Scientist: NapD, a chaperone from Azoarcus sp., poses an awkward chemical problem. The site is rich in glutamates, which call for positive charge and hydrogen bonds, but valines, a cysteine and other nonpolar groups sit among them and offer nothing to a charge. How does one antibody serve both? These are the sequences.

Target, NapD: MLEDIEVHVTGVLVQALPDHVQAVCVAVANFPEAEVCAVSETGKLVVVCECASADETLALLDRIRDLAGVANVALVYQHTETGAEMDEEINDEADPPRVH
Starting antibody, heavy then light chain: VH: QVQLQESGPGLVAPSQSLSITCTVSGFPKTFRTVNWVRQPPGKGLEWLGMILSNGMAFYNSALKSRLSISKDNSKSQVFLKMNSLHTDDTARYYCARRSGGNRYYWGQGTTLTVSS VL: DIVLTQSPASLSASVGETVTITCRASGNVYGGLAWYQQKQGKSPQLLVYYADRLEDGVPSRFSGSGSGTQYSLKINSLQPDDFGSYYCQHNLGEPKTFGGGTKLEIK

This is the structural model for those sequences.
């Protein structure tokens, strides 16, 4: 299973309209592939998406863009791993960033 | 069905370091965020931190100077490391995996006792 | 960080009664609130997610409600198996904070 599966990790910044912040948060969190990592009072969401393919990644981003109340989705980070590559600690020199 | 199993040393002396392992089993399609939570005897739940599949980790701010979370995907394992243990660190330690709908599923937990 | 204030801290009730447990957040949690049941010696078990959605296999006598900063868990017609501890959790964003818990005991 792991050797045949890619993991596509994509960081996005989602801007929700002010009166849609909660609805957007709930809708994004409903995707099993998406983790809402932070929400600001101005309606910005930091979202990490994990998908098995580039096609699934693009489809998920399109679904997020199509949610009612989403004004913008900006790609911040994109990385693809295979099962074997996931064992190599691809970010050797980076400390984990702090969110908040 | 995906399951989580925590394992650790059980008993550790104060001032030493802890390493607890969370092993994920089953047939996951993709690696998901794993959280660490502890519960001292007779007390409530305390979130310790989490790790994403890409190795980004986030920590409880009160504990972060002593915590490190890392992973080994080849073994489907996540590690919680804590330095400079106190007797107050005595607790049951859980790992939890996120699923859709922001639902979290927990392992059975492993008990750590910090005592001389 | 969001602080969750859960009340009451303990509650005694009889089988067949209806009880309500509340969880107040120090700020908006955007519906990212879950309820867990924990029986003594066991890990927490998910009851409710998104504030008002029941997890599969949870009896319909459990219900969650609320929005903004005010949330509740209601248990209709208590059964013997319902006694234990209950926790709310904020889990949309980090940190994933927990309420202090409510211990539900048989009267």
């Amino acid at each position: 299973m792991l050797e045949d599966i890619e993991v596509h990790v994509t960081g996005v910044l989602v801007q929700a309209l002010p009166d849609h912040v909660q609805a957007v948060c709930v809708a994004v969190a409903n995707f099993p592939e998406a983790e809402v990592c932070a929400v600001s009072e101005t309606g910005k969401l930091v979202v990490v998406c994990e998908c098995a393919s580039a096609d699934e990644t693009l489809a998920l981003l399109d679904r997020i863009r199509d949610l009612a109340g989403v004004a913008n989705v900006a790609l911040v980070y994109q990385h693809t791993e295979t099962g074997a590559e996931m064992d190599e600690e691809i970010n050797d020199e980076a400390d984990p960033p702090r969110v908040h | 069905q995906v399951q989580l199993q925590e394992s650790g040393p059980g008993l550790v002396a104060p001032s030493q370091s802890l390493s607890i392992t969370c092993t994920v089993s089953g047939f996951p399609k993709t690696f998901r965020t794993v959280n660490w939570v502890r519960q001292p005897p007779g007390k409530g739940l305390e979130w310790l931190g989490m790790i994403l599949s890409n190795g980004m980790a986030f920590y409880n701010s009160a504990l972060k100077s002593r915590l490190s979370i890392s992973k080994d995907n080849s073994k489907s394992q996540v590690f919680l490391k804590m330095n400079s243990l106190h007797t107050d660190d005595t607790a049951r330690y859980y790992c939890a995996r996120r699923s859709g709908g922001n639902r979290y599923y927990w392992g059975q937990g492993t008990t750590l006792t910090v005592s001389s | 960080d969001i602080v969750l204030t859960q009340s009451p801290a303990s509650l005694s009730a009889s089988v067949g009664e209806t009880v309500t447990i509340t969880c107040r957040a120090s700020g908006n949690v955007y519906g990212g609130l879950a309820w867990y049941q924990q029986k003594q010696g066991k890990s927490p078990q998910l009851l409710v997610y998104y504030a008002d959605r029941l997890e599969d296999g949870v009896p319909s006598r459990f219900s969650g409600s609320g929005s903004g900063t005010q949330y509740s868990l209601k248990i209709n017609s208590l059964q013997p198996d319902d006694f234990g501890s209950y926790y709310c959790q904020h889990n949309l964003g980090e940190p994933k904070t927990f309420g202090g818990g409510t211990k539900l005991e048989i009267k």

Colleague: Every structure and every shift in affinity here comes from computation, not from measurement, so whether any of these designs really binds is unknown. Residues marked H: or L: belong to the antibody, numbered sequentially along each chain; unmarked ones belong to NapD. In the starting model, H:Arg98 and L:Lys96 both form salt bridges with Glu35, while L:Tyr30 and L:Leu92 cover nonpolar ground around Cys25.

Scientist: Start in CDR-H2. What does H:Asn54 to His do?

Colleague: Predicted affinity is higher, so His54 joins the template. Both side chains rest against Val9, and the pose shifts. L:Glu94 gains a backbone pairing with Cys37, while H:Arg32 loses its hydrogen bond to the backbone of Pro32. Perhaps the larger, aromatic histidine suits this mixed surface better than asparagine.

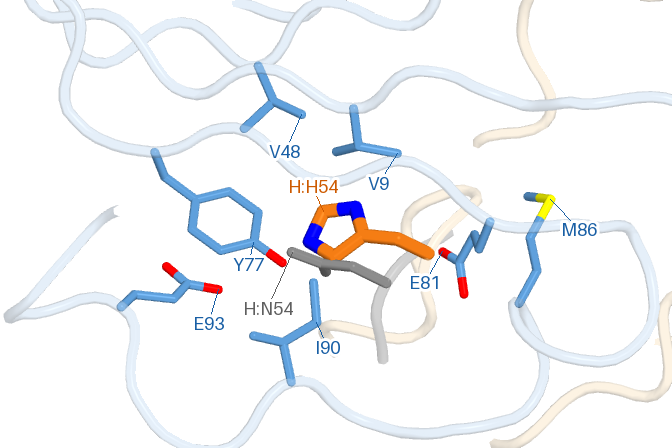
H:Asn54 to His, with the old side chain in gray, the new one in orange and target residues, including Val9, Val48 and Met86, in blue. In every panel, a dashed line is a polar contact in that particular model; a bond that most other predictions lack is treated as absent in the text.

Scientist: Next, a pair: H:Gly101 to Ser in CDR-H3 with L:Tyr30 to Pro in CDR-L1.

Colleague: The two together leave predicted binding about level, and the template stays as it was. Ser101 gains hydrogen bonds to Asn30 where glycine made only slight contact. Pro30 keeps Val39 and reaches Cys25, but gives up tyrosine's contacts with Val21 and Gln22. Gains and losses may offset, though the pair can't be separated.

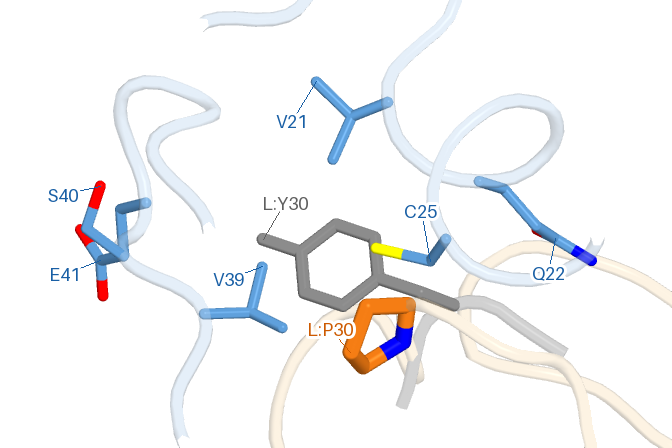
L:Tyr30 to Pro, shown near Val21, Gln22, Cys25 and Val39.

Scientist: In CDR-H1, how does H:Phe31 to Asp fare?

Colleague: It is computed to be neutral, so the template keeps Phe31. The phenylalanine only grazes Glu50, and the aspartate has no lasting contact at all. With so little interaction to lose, a small effect is plausible.

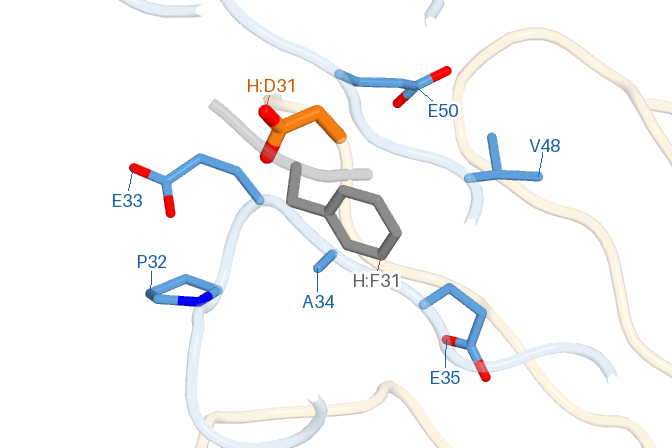
H:Phe31 to Asp, with Glu33, Glu35 and Glu50 among the target residues drawn.

Scientist: And the nonpolar alternative there, H:Phe31 to Leu?

Colleague: Again no real change is predicted, and the template stands. Leu31 also lacks a steady partner, although H:Thr33 now rests against Glu35. An acid and a nonpolar side chain giving the same result suggests that position 31 matters little to this interface.

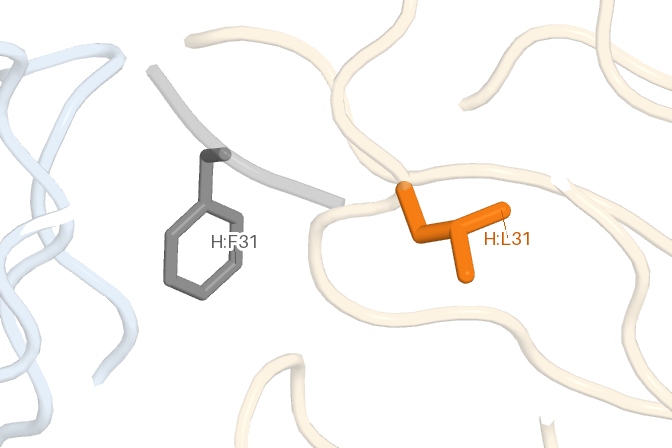
H:Phe31 to Leu, with the old binder laid onto the new pose and no target residue close enough to be drawn.

Scientist: Staying in CDR-H1, what about H:Lys29 to Leu?

Colleague: This substitution is predicted to impair binding, and it isn't kept. Lys29 makes only a light contact with Ile5, which the leucine loses as the pose shifts. That is a thin explanation; losing a positive charge near so acidic a surface may contribute.

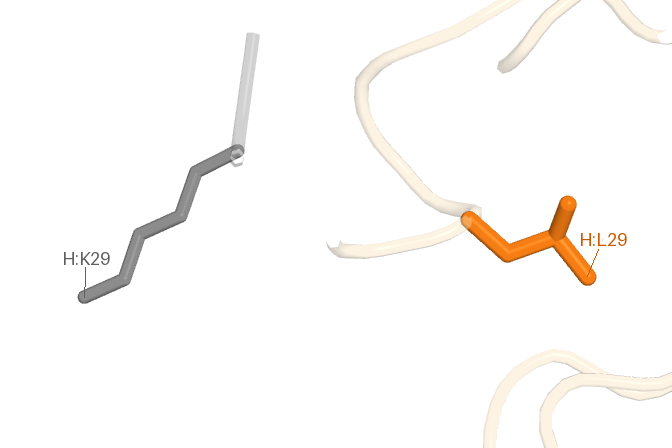
H:Lys29 to Leu, with the old binder laid onto the new pose and no target residue close enough to be drawn.

Scientist: Now two in CDR-L3: L:Leu92 to Thr and L:Lys96 to Ser.

Colleague: The double substitution ranks far lower in the predictions, and the template is unchanged. Leu92 had covered Cys25 and Val36, and Lys96 had held its salt bridge to Glu35. The new model is too uncertain to read contacts from. Losing nonpolar surface and a charge together could explain the drop, but not how much each contributes.

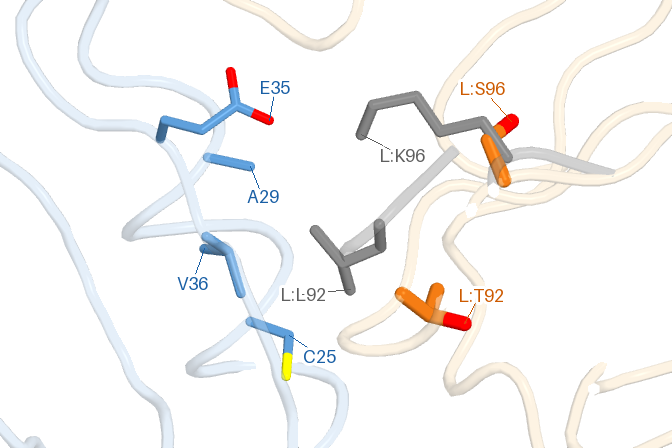
L:Leu92 to Thr and L:Lys96 to Ser, laid onto the earlier design's pose near Cys25, Ala29, Glu35 and Val36.

Scientist: Back to CDR-H2, beside His54: H:Ser53 to Leu?

Colleague: Predicted affinity is far higher, and Leu53 enters the template alongside His54. Serine had a hydrogen bond to Glu50. Leucine keeps one through its backbone, while its side chain settles against Val7. The pose also shifts, bringing H:Arg32 to Glu33 and to the backbone of Glu50. The likely reason is that a nonpolar side chain suits Val7 better than a small polar one.

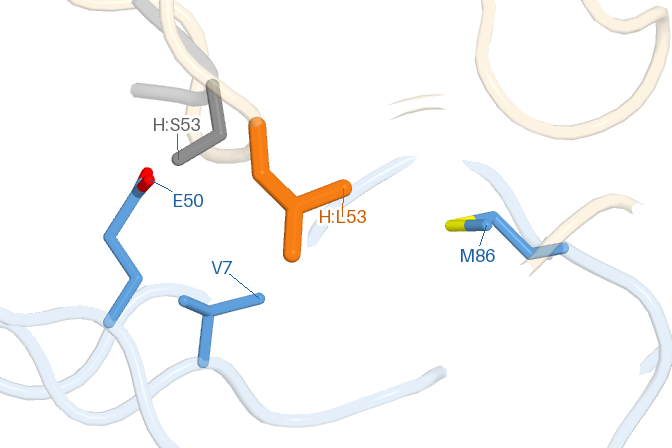
H:Ser53 to Leu, shown near Val7, Glu50 and Met86.

Scientist: Does H:Met56 to Leu, also in CDR-H2, change anything?

Colleague: Hardly: the predictions put it level with the template, which keeps Met56. The methionine touches Val48 and Tyr77 only lightly, and the leucine holds neither steadily. Swapping one nonpolar side chain for another at a weak contact probably costs little.

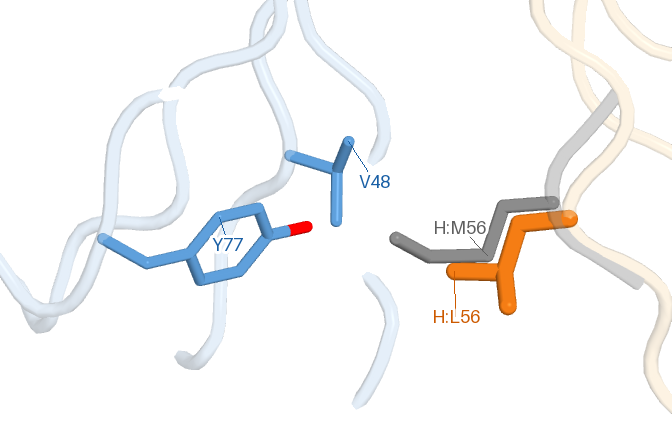
H:Met56 to Leu, shown near Val48 and Tyr77.

Scientist: Another pair: H:Pro28 to Asp in CDR-H1 and H:Arg98 to Asn in CDR-H3.

Colleague: Together they are computed to be unfavorable, so neither is kept. Position 28 has no steady contact before or after. Arg98 had bridged to Glu35 and hydrogen-bonded to the backbone of Ala29, Pro32 and Ala34; Asn98 has only a faint contact with Glu35. The lost positive charge is the likelier cause, but the pair doesn't prove it.

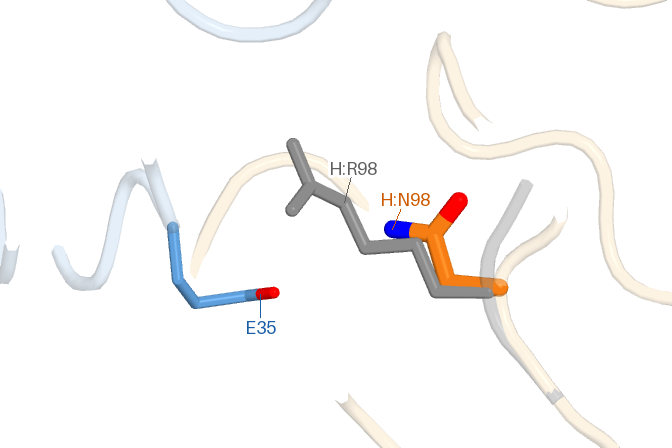
H:Arg98 to Asn, with the old binder laid onto the new pose near Glu35.

Scientist: What of H:Gly100 to Glu in CDR-H3 with L:Tyr30 to Trp in CDR-L1?

Colleague: This pair is predicted to improve binding, and both substitutions join the template. Neither Gly100 nor Glu100 has a steady target contact. Trp30 covers the same four residues as tyrosine: Val21, Gln22, Cys25 and Val39. Its larger aromatic surface may help there, but the gain belongs to the pair as tested.

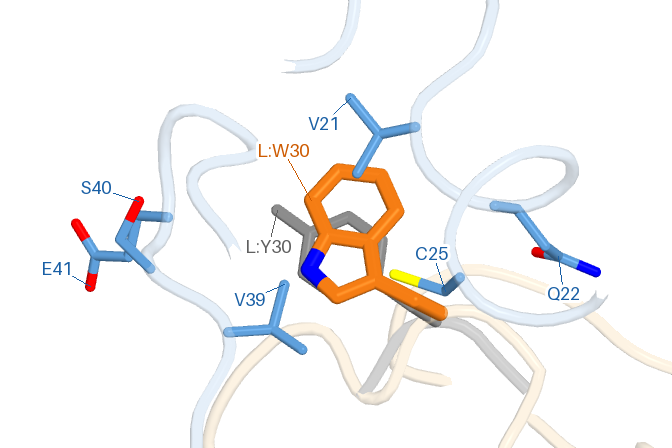
L:Tyr30 to Trp, shown near Val21, Gln22, Cys25 and Val39.

Scientist: Then H:Arg32 to Met in CDR-H1, together with L:Trp30 back to Tyr?

Colleague: The combination ranks lower by prediction, and the template keeps Arg32 and Trp30. Arg32 had touched Pro32 and Glu33 and hydrogen-bonded to the backbone of Glu50; Met32 holds nothing steadily. Tyr30 retains tryptophan's four contacts and adds a hydrogen bond to the backbone of Ser40. That points toward the lost arginine, without isolating it.

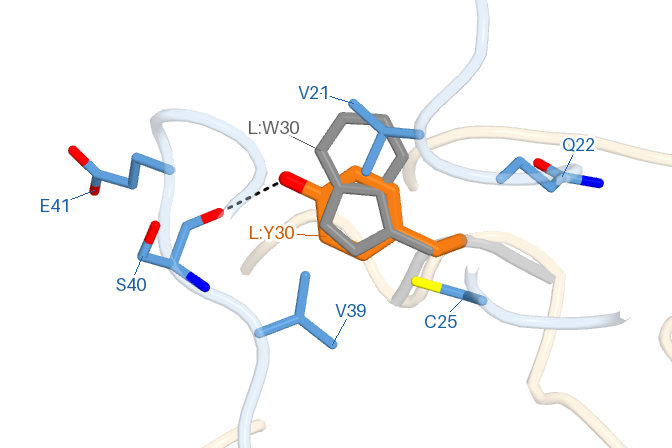
L:Trp30 to Tyr, shown near Val21, Gln22, Cys25, Val39 and Ser40.

Scientist: Next, H:Leu52 to Ser in CDR-H2 and L:Tyr50 to Phe in CDR-L2.

Colleague: Predicted affinity is far lower, and the template holds. Leu52 had lain against Glu35, Val48 and Glu50, whereas Ser52 only hydrogen-bonds to Glu50. Phe50 still covers Val26 and Ala29, but cannot make tyrosine's hydrogen bond to Asn30. Lost nonpolar surface and a lost hydroxyl are both plausible causes, and nothing here divides the blame.

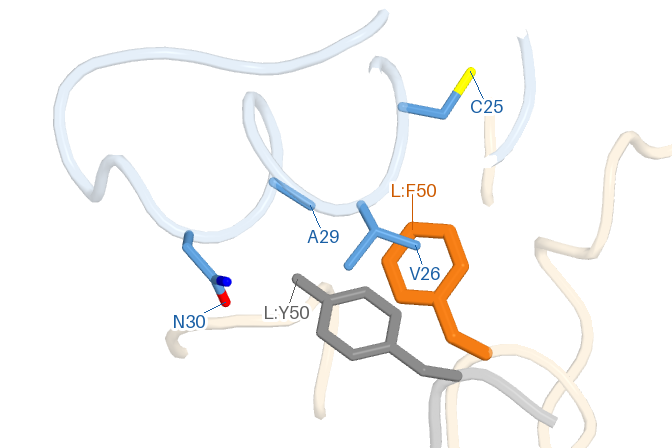
L:Tyr50 to Phe, shown near Cys25, Val26, Ala29 and Asn30.

Scientist: With so many glutamates around, what does H:Tyr104 to Lys in CDR-H3 do?

Colleague: It is predicted to impair binding, so Tyr104 stays. The tyrosine brushes Glu35, but the lysine finds no steady partner. Contacts from H:Thr30 to Ile5 and H:Leu53 to Glu50 also disappear. Evidently, a positive charge isn't enough if it doesn't settle against an acid.

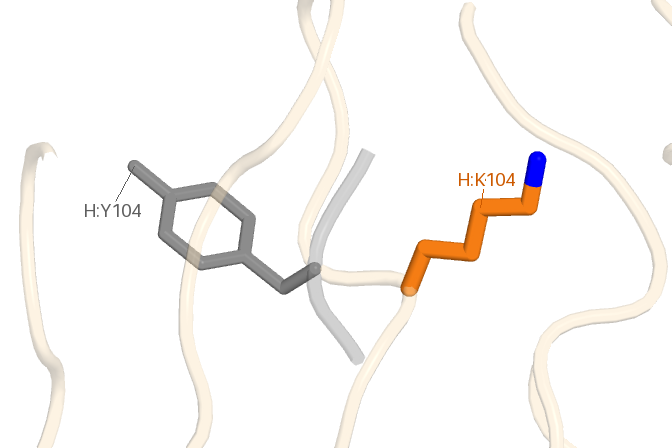
H:Tyr104 to Lys, with the old binder laid onto the new pose and no target residue close enough to be drawn.

Scientist: And a large side chain in CDR-H3, H:Gly101 to Tyr?

Colleague: The model scores this as unfavorable, and the template keeps Gly101. Tyr101 gains contact with Asn30, including a backbone hydrogen bond. Yet the pose shifts, and H:Arg32 loses both Glu33 and the backbone of Glu50. The local gain probably doesn't repay that loss.

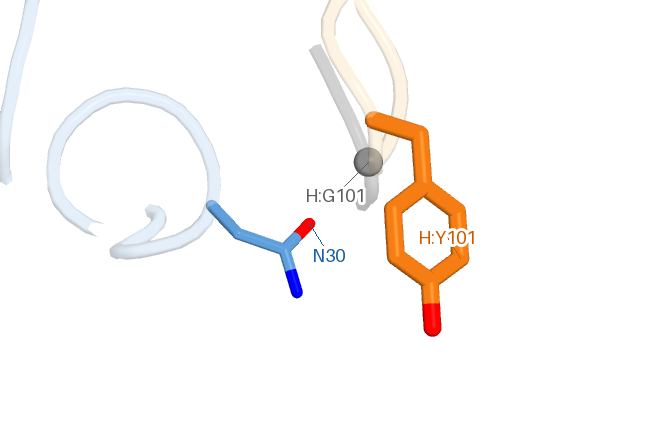
H:Gly101 to Tyr, shown near Asn30.

Scientist: In CDR-L3, what does L:Lys96 to Gln do on its own?

Colleague: Predicted binding is weaker, and Lys96 remains. Its salt bridge with Glu35 vanishes, and Gln96 has no lasting contact. Glutamine is polar but uncharged, so the missing charge is the simplest explanation.

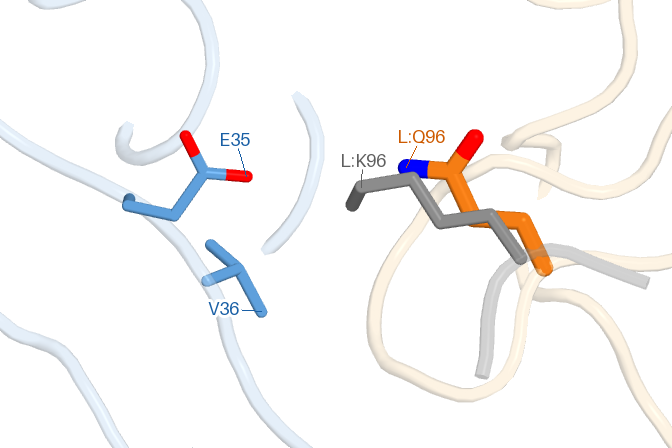
L:Lys96 to Gln, shown near Glu35 and Val36.

Scientist: How about trimming CDR-H1 with H:Thr30 to Ala?

Colleague: The predictions show no meaningful difference, so the template is unchanged. Threonine's contact with Ile5 becomes only a light touch with alanine. That contact seems to contribute little.

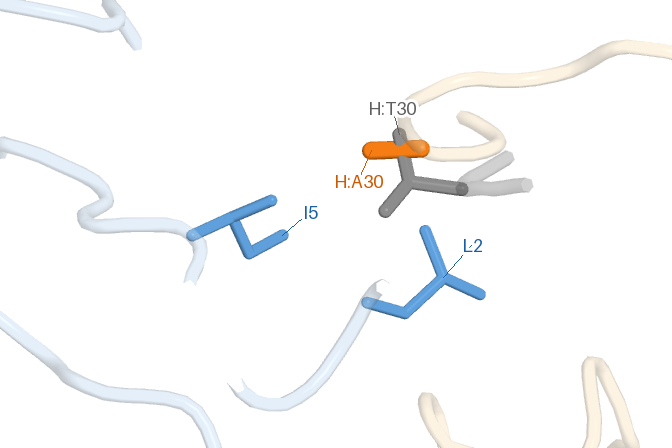
H:Thr30 to Ala, shown near Leu2 and Ile5.

Scientist: Now H:Arg98 to Tyr in CDR-H3 with L:Gly93 to Leu in CDR-L3.

Colleague: This pair ranks far lower in the predictions, and neither is carried forward. Tyr98 still touches Glu35 and hydrogen-bonds to the backbone of Ala34, but the salt bridge is gone, as are arginine's other backbone bonds. Leu93 loses glycine's backbone pairing with Val36. Either loss could hurt; the test doesn't separate them.

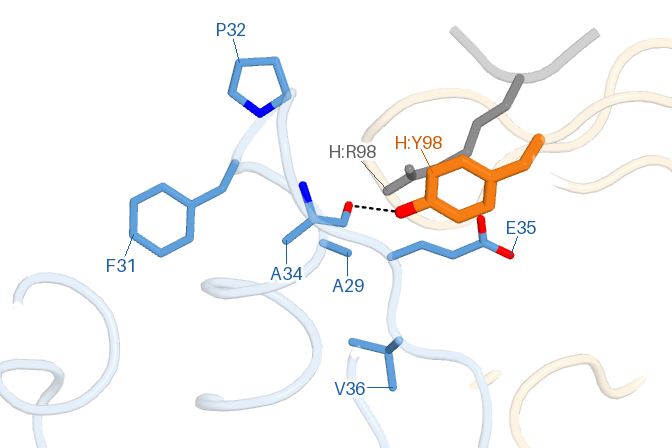
H:Arg98 to Tyr, shown near Ala29, Pro32, Ala34 and Glu35.

Scientist: And H:Gly101 to Arg?

Colleague: It comes out about even with the template in the predictions, so Gly101 stays. Arg101 makes only light contact with Ala29 and Asn30, much as glycine does. Since this large side chain is tolerated, size alone doesn't explain the tyrosine result.

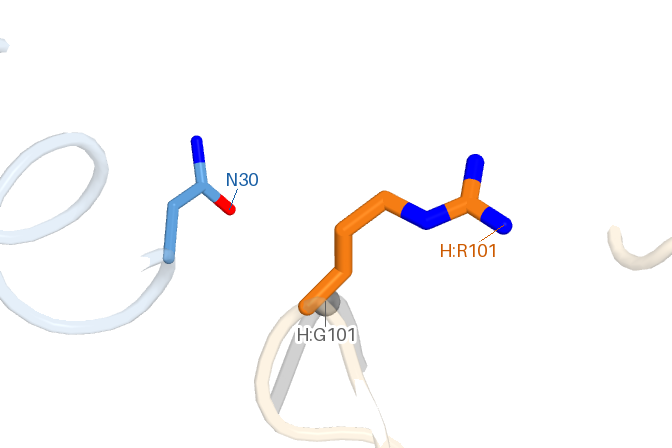
H:Gly101 to Arg, shown near Asn30.

Scientist: Which design stands at the end?

Colleague: The one carrying H:Leu53, H:His54, H:Glu100 and L:Trp30. Its predicted affinity is far higher than the starting antibody's.

Final antibody, heavy then light chain: VH: QVQLQESGPGLVAPSQSLSITCTVSGFPKTFRTVNWVRQPPGKGLEWLGMILLHGMAFYNSALKSRLSISKDNSKSQVFLKMNSLHTDDTARYYCARRSEGNRYYWGQGTTLTVSS VL: DIVLTQSPASLSASVGETVTITCRASGNVWGGLAWYQQKQGKSPQLLVYYADRLEDGVPSRFSGSGSGTQYSLKINSLQPDDFGSYYCQHNLGEPKTFGGGTKLEIK

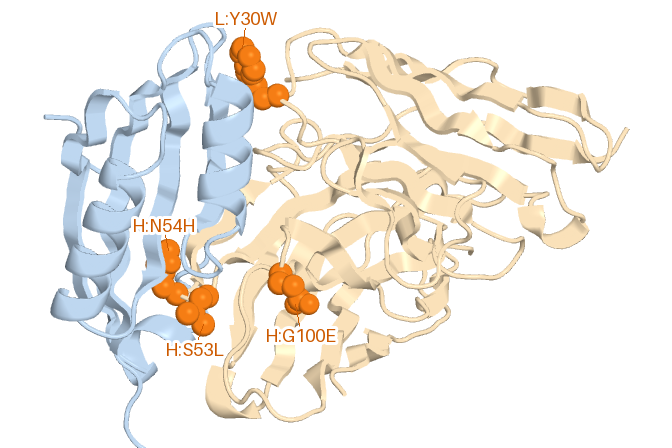
The whole final complex, with the target in pale blue, the binder in pale orange and the side chains that differ from the start as orange spheres.

Scientist: So what does this target want from a binder?

Colleague: The predictions favor positive charge aimed at Glu35. L:Lys96 has the clearest support, since replacing it alone lowers predicted affinity. H:Arg98 looks similar, though both of its replacements came with a partner, as did the loss of H:Arg32 near Glu33 and Glu50.

They also favor filling the nonpolar patches: leucine at H:53 against Val7, and histidine at H:54, which ends up among Val7, Val9, Glu50 and Met86. H:Leu52, L:Leu92 and L:Tyr50 look valuable too, but were only changed in pairs. At L:30, a broad aromatic side chain fits the contacts, with its own effect still unresolved.

Avoid giving up the charge that meets Glu35, or adding a lysine that finds no acid, as at H:104. Be wary of tyrosine at H:101, where glycine and arginine rank alike. H:30, H:31 and H:56 tolerate the changes tried, so they offer freedom more than affinity. But light contact is no guarantee of tolerance: H:Lys29 to Leu is predicted to cost binding.